# Side-chain requirements of a nanobody against an HTH-10 family regulator

The starting design was a 126-residue nanobody (VHH) modelled against an HTH-10 family transcription regulator from Halobacteriales. Its three CDR loops lay across a target helix, the loop following it and the neighbouring strands.

Target sequence: MRYVKVSLVPEDGEIDPTGGTVAASPDHNYEAILHTNRLNDGTAVYLLKISGGPDGLDELFEASDNVLSYDISTLRDGVQAYLHTEPTDVGQALHDLTQRHELVIDMPIEYGPNGGISVASIGGEETVKEAIDDIPENLRVELERLSDYDPELQELSAMLTDRQREILDTAAELGYYQVPREATHQDIADHLGLSTTTVGEHLRKIEARMLSEIAG

Starting design: EVQLQASGGGLVQAGGSLRLSCAASGRIRIIIAMAWFRQAPGKEREFVTAIRMVDGRTSYTDSVKGRFTISRDNAKNTVYLEMNSLKPEDTAVYYCATDGGLHVDIPEGIDDYDYWGQGTQVTVSS

This is the structural model for those sequences.
């Protein structure tokens, strides 16, 4: 079994369940698709995380021809929105992919800074390759991660906050965890715009969470 | 259909250097690994080196370690092979290939690669 994470970046615009209405707003950004299903009539439901607070979202959803119904819940640092929508070309294509291929999508699907989405899947080697080949050609595909699927590593990773994962990924990319070390706390701090003290504290917390699960 | 275009071969004196390139085009969604194989006259095609496109990890056959360096340009789906300290036994047709599967480790077998270039001749004179 493989764990494969890809970025799907549209040639034009942003992947938007509302058909572009939220993407056009400067005050709100999609952060993640927490859950999604396609219904028998071809419409879709989404549970979304959106930044920027609830103000104006009612108007945006009501202005969209694509939104059939919605519900908004306020979070401490954003909004969780339920949407029932007409299909979009991209959404329909991606749901079709998950219907045709023996894949498990590792939810949530995260939005990137370029209007694309980051999709992780679990499946057999040939199945994942075939699914990637079936992705619509108007989506640029970039490989983010390829590994064997390891459920224990996934559980450990899930214990980390988004910020902690960002710091860990940066440290690893820069070579901090190489032997011999190819990066210092200063290199990581410079890359992330943090102090070296802050980097050290975060890395120690990350290591404590992950290593305490392994240590006997 | 994926097409691989290898170039940069030629004739060189022993101890000399060459730089090969291989660009992938056609219906390519992603490329996991790109490799160089070589085939000397009367011999089987053998693995030389490969690079994982996602993270730059490399593998080299023992006879070229320290002399050859593989590198990548993901934006162009292209790999380069810098060949230094060339020996007459490096004389071969060099083929680039791309990994057709989602291998986590770098595959070194001919059957692990789905798409192959036409090859470029490297001749090292003594």

Numbering is sequential along each chain and follows no antibody scheme. All structures and binding effects described here were predicted by computation, and none was measured.

In CDR1, R29 hydrogen-bonded to the backbone of target I135, P136 and L139 and rested against I135, while I30 packed against target I132, V141 and L143, and I32 against target L146. V54 in CDR2 met target L143. In CDR3, the backbone of G100 hydrogen-bonded to target K129, and that of L102 to target R2 and E125. The L102 side chain lay along the target helix at E125, V128 and K129, and V104 covered target strand residues R2, S147 and D148.

## 1. R29L/I32R

The CDR1 changes R29L/I32R gave a much lower predicted affinity than the starting design. No reliable pose emerged, so any explanation is an inference from the earlier contacts. Leucine cannot reproduce the hydrogen bonds from arginine to the target backbone, and I32R brought a charge to the hydrophobic contact with target L146. Either could have been responsible, and neither was kept.

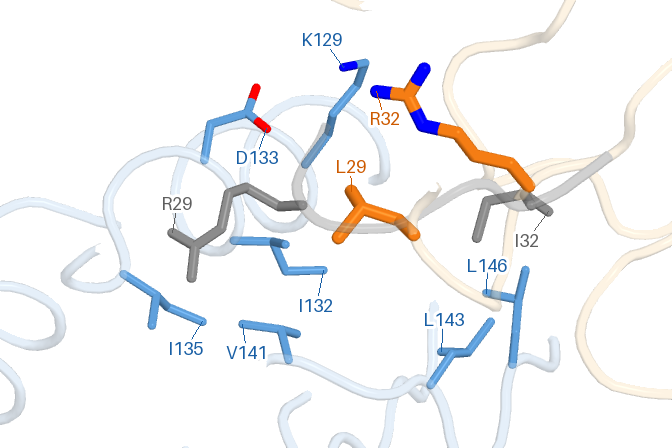
R29L/I32R laid onto the earlier pose near target I132, I135, V141 and L146, with old side chains gray, new ones orange and target residues blue. Throughout, dashed lines are the polar contacts of just the one model drawn; some don't hold up in repeat predictions, and the text doesn't count them.

## 2. R29K/L102Q

With R29K/L102Q, computed binding went down sharply, and the starting design remained the current lead. The variant could not be placed with confidence. Lysine retained the charge at position 29 but lacks the broad guanidinium group that lets arginine reach several backbone carbonyls. In CDR3, glutamine put a polar amide where leucine had lain against target V128, another plausible cost.

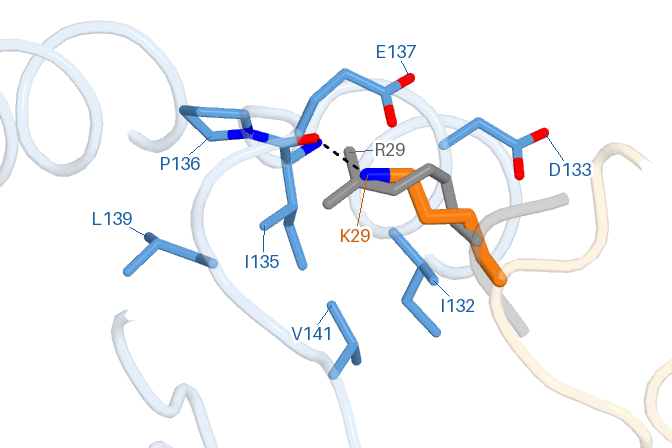
R29K beside target I135, P136 and L139.

## 3. R52L/D114Q

R52L/D114Q left predicted affinity about the same and was not adopted. R52 in CDR2 had only grazed target L146, as D114 in CDR3 had grazed target K129, and neither replacement made a persistent contact. Both positions therefore appeared peripheral in the starting design.

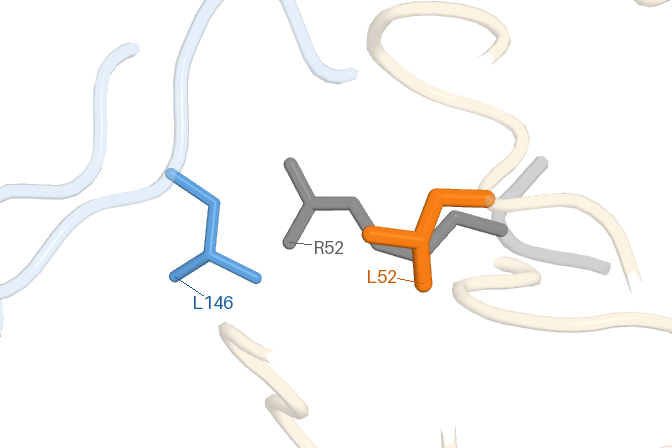
R52L near target L146.

## 4. L102F/V104P

The CDR3 pair L102F/V104P made little difference to computed binding, so the current lead stood. F102 preserved the backbone hydrogen bonds to target R2 and E125 and the packing against V128 and K129, and exchanged packing on E125 for V4, I132 and L146. P104 still covered target R2 and S147 but lost D148. The site seemed to have room for an aromatic ring, although a gain at one position could have masked a loss at the other.

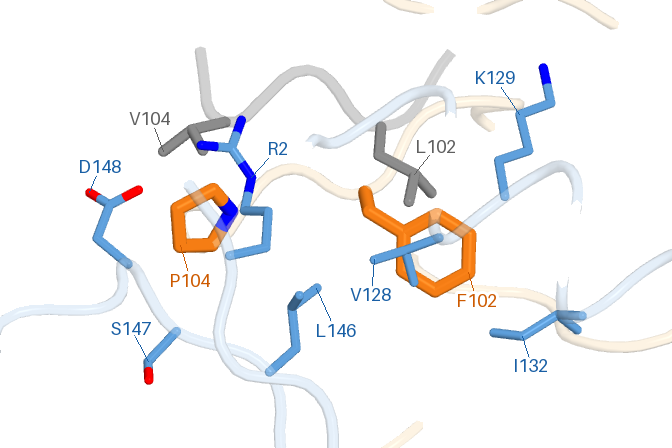
L102F/V104P among target R2, V128, K129, I132, L146, S147 and D148.

## 5. R27N/R29L/V104Y

Predicted affinity was far lower for R27N/R29L/V104Y, which was discarded without yielding a dependable pose. Binder R27 had only brushed target E137, whereas R29L again removed the side chain that bonded to the target backbone. That loss is a likely cause, though tyrosine at 104 may also have crowded target R2, S147 and D148.

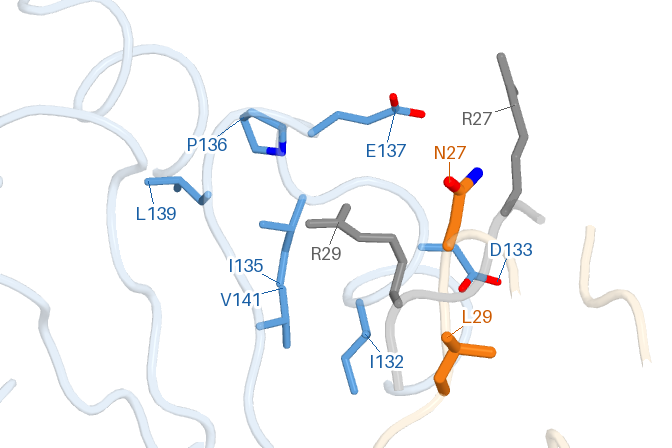
R27N/R29L laid onto the earlier pose beside target I135, P136, E137 and L139.

## 6. I32V/G101R/H103S

Computed binding went up with I32V/G101R/H103S, and this variant became the current lead. The smaller V32 still packed against target L146. R101, like the glycine before it, only skimmed target E125 and K129, while S103 lightly touched target R2 in addition to E125 and L146. These similar contacts do not explain the gain, and no single change can be credited.

In this lead, binder R52 hydrogen-bonded to the backbone of target L146, binder L102 also reached L146, and binder G100 merely grazed target K129.

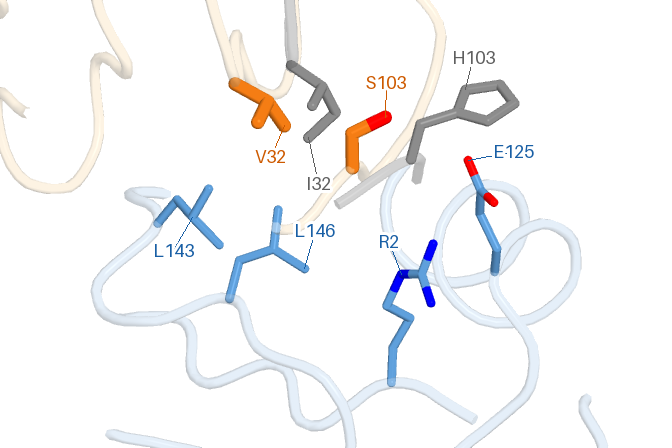
I32V/H103S with target R2, E125, L143 and L146.

## 7. R52K/L102G/S103T

Applied to the new lead, R52K/L102G/S103T lowered predicted affinity greatly and was dropped. Its position on the target was uncertain. Glycine removed the side chain that had packed against target V128, K129 and L146, and may have loosened the backbone that bonded to target R2 and E125. R52K could also have disturbed the hydrogen bond to L146, while S103T altered only a marginal contact.

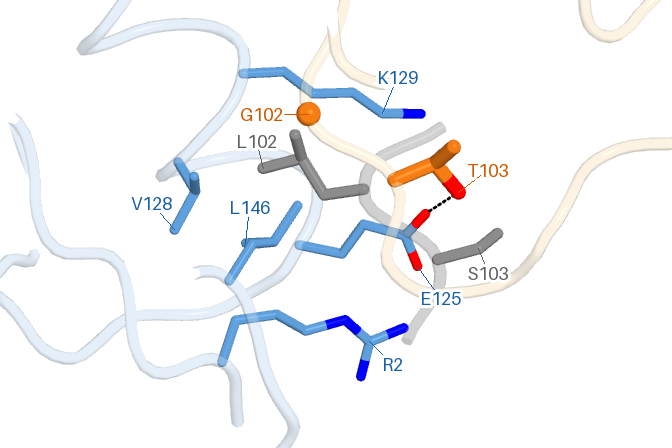
L102G/S103T near target R2, E125, V128, K129 and L146.

## 8. D99H/G100P

D99H/G100P gave a higher predicted affinity, and both CDR3 changes were carried forward. Position 99 had no stable target contact before or after, and P100 touched target K129 as lightly as glycine had. Elsewhere, binder V54 gained packing against target R145. Proline may have stiffened the loop, or losing the aspartate charge may have helped, but the local contacts establish neither.

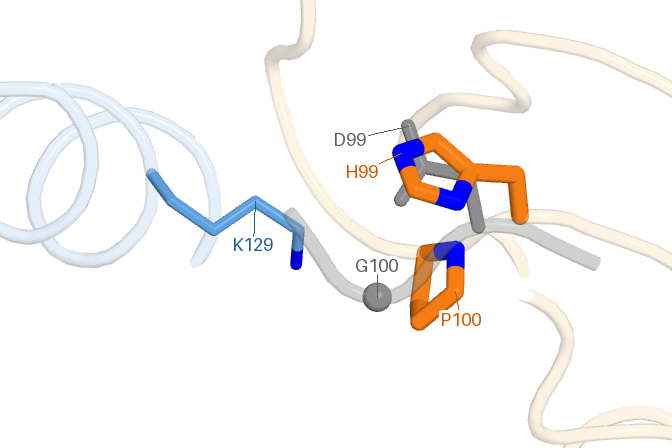
D99H/G100P near target K129.

## 9. D55S/R101E/S103F

After D55S/R101E/S103F, computed binding fell steeply, and the current lead was retained. The variant had no trustworthy pose, and the earlier contacts offer little explanation: binder D55 had only brushed target E173, R101 target E125, and S103 target R2, E125 and L146. Glutamate at 101 might have been repelled by target E125, or phenylalanine might have been too bulky at 103.

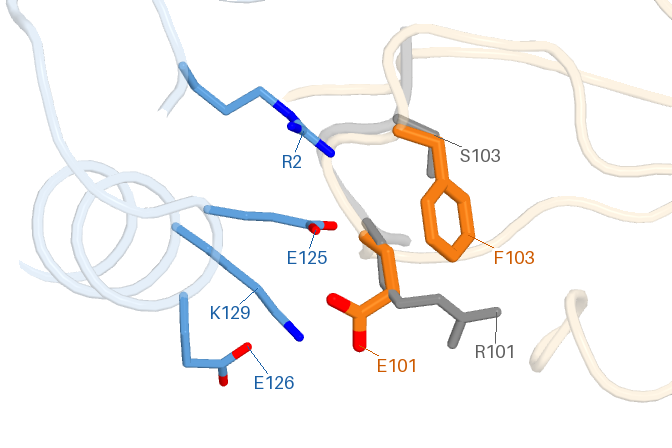
R101E/S103F beside target R2, E125, E126 and K129.

## 10. I30Y/D55W

Introducing two aromatic residues, I30Y/D55W, made predicted affinity much lower, and neither was kept. No convincing pose was found. In the current lead, I30 sat against target I132 and V141, a hydrophobic patch between helix and strand that may not accommodate tyrosine's ring and hydroxyl. Tryptophan also added considerable bulk beside binder V54, so the cause remained unresolved.

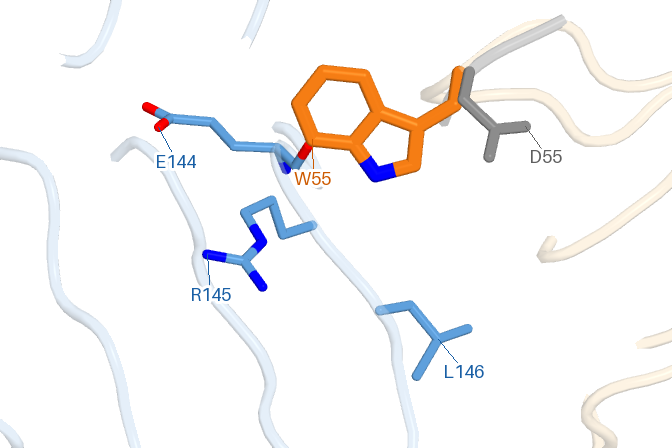
D55W laid onto the earlier pose near target E144, R145 and L146.

## 11. P100L/R101G

P100L/R101G raised computed binding and became the current lead. L100 still only grazed target K129, and G101 target E125, while binder L102 lost its packing against target L146. The contacts thus do not account for the improvement. Because this step removed the proline and restored the original glycine at 101, neither P100 nor R101 was indispensable, although each had arrived in a favorable step.

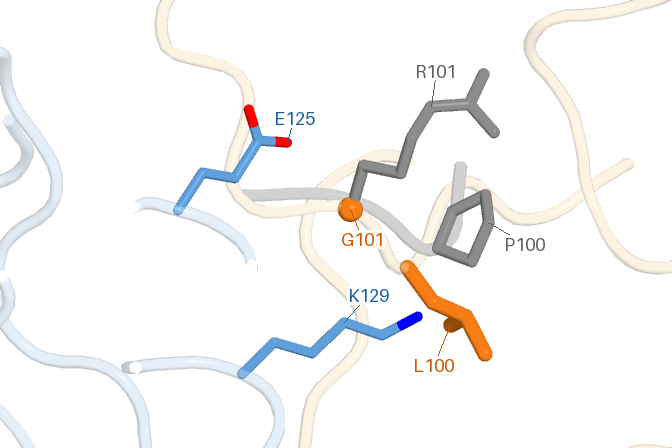
P100L/R101G with target E125 and K129.

## 12. R29W/L100R/L102M

For R29W/L100R/L102M, predicted affinity was far lower, and the changes were rejected. R100 formed a salt bridge with target D133, and binder S103 gained a hydrogen bond to target E125. M102 packed more widely, against target E125, V128, K129, I132 and L146, but its backbone bonded only to R2. W29 lay against target P136, E137 and V141 without any of arginine's hydrogen bonds. The added contacts apparently could not offset the bonds lost at positions 29 and 102.

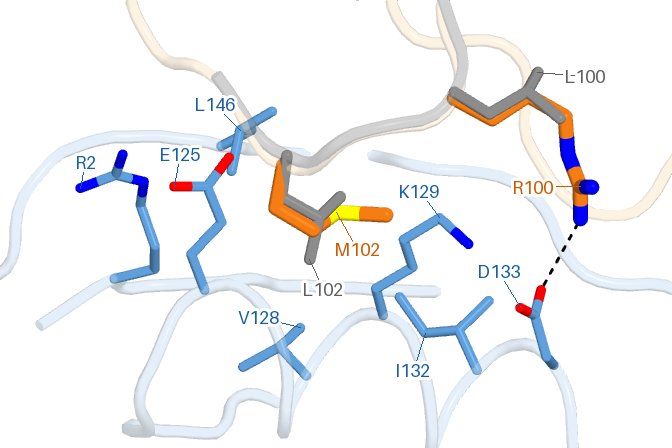
L100R/L102M among target R2, E125, V128, K129, I132, D133 and L146.

## 13. I30M/V32H/V104N

Computed binding went down heavily with I30M/V32H/V104N, leaving the current lead in place. M30 kept target I132 and L143 but lost V141, and H32 still met target L146. N104 hydrogen-bonded to target D148 but gave up packing against R2. Binder L102 and S103 also gained contacts with target E125. A poorer fit at 30 and greater polarity at 32 and 104 may have outweighed these additions.

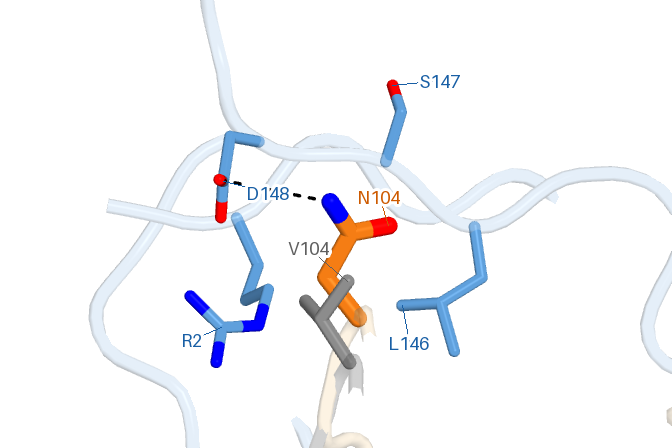
V104N beside target R2, L146, S147 and D148.

## 14. R52I/L102Q

R52I/L102Q produced a much lower predicted affinity and was set aside. The complex could not be modelled confidently. An isoleucine side chain cannot donate a hydrogen bond to the backbone of target L146, and glutamine presumably suited the surface of target V128 and K129 less well than leucine. As in step 2, L102Q was not tested alone.

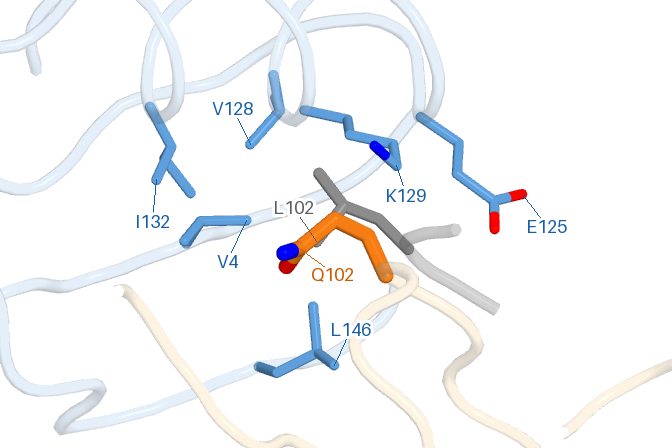
L102Q among target V4, E125, V128, K129, I132 and L146.

## The resulting design

The best design was the lead from step 11, which differed from the start by I32V/D99H/G100L/H103S. Its predicted affinity was far higher than that of the starting design, and its interface was modelled with moderate confidence.

Final design: EVQLQASGGGLVQAGGSLRLSCAASGRIRIIVAMAWFRQAPGKEREFVTAIRMVDGRTSYTDSVKGRFTISRDNAKNTVYLEMNSLKPEDTAVYYCATHLGLSVDIPEGIDDYDYWGQGTQVTVSS

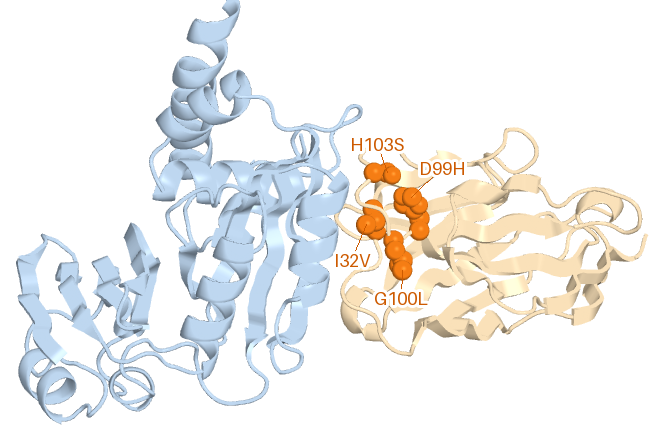
The final complex, with the target pale blue, the binder pale orange and side chains that differ from the start as orange spheres.

## What the target asks of a binder

The predictions favored hydrophobic packing bordered by hydrogen bonds to the target backbone. Arginine at binder position 29 supplied such bonds around target I135, P136 and L139. Every variant replacing it fared far worse, though always alongside other changes. R52 bonded to target L146 in the later leads, but had tolerated leucine before that bond appeared.

For packing, the predictions favored isoleucine at 30 against target I132, V141 and L143, and compact nonpolar residues at 32 against L146, at 54 against L143 to R145, and at 104 against R2, S147 and D148. Position 102 suited leucine or phenylalanine on the target helix, with its backbone bonded to target R2 and E125.

The changes to avoid, on this combined evidence, were polar or charged residues at 32, 102 and 104, glycine at 102, and replacement of R29 or I30, even when new contacts appeared. Gains in computed binding came from steps that preserved this core and mainly adjusted the lightly engaged CDR3 positions around L102.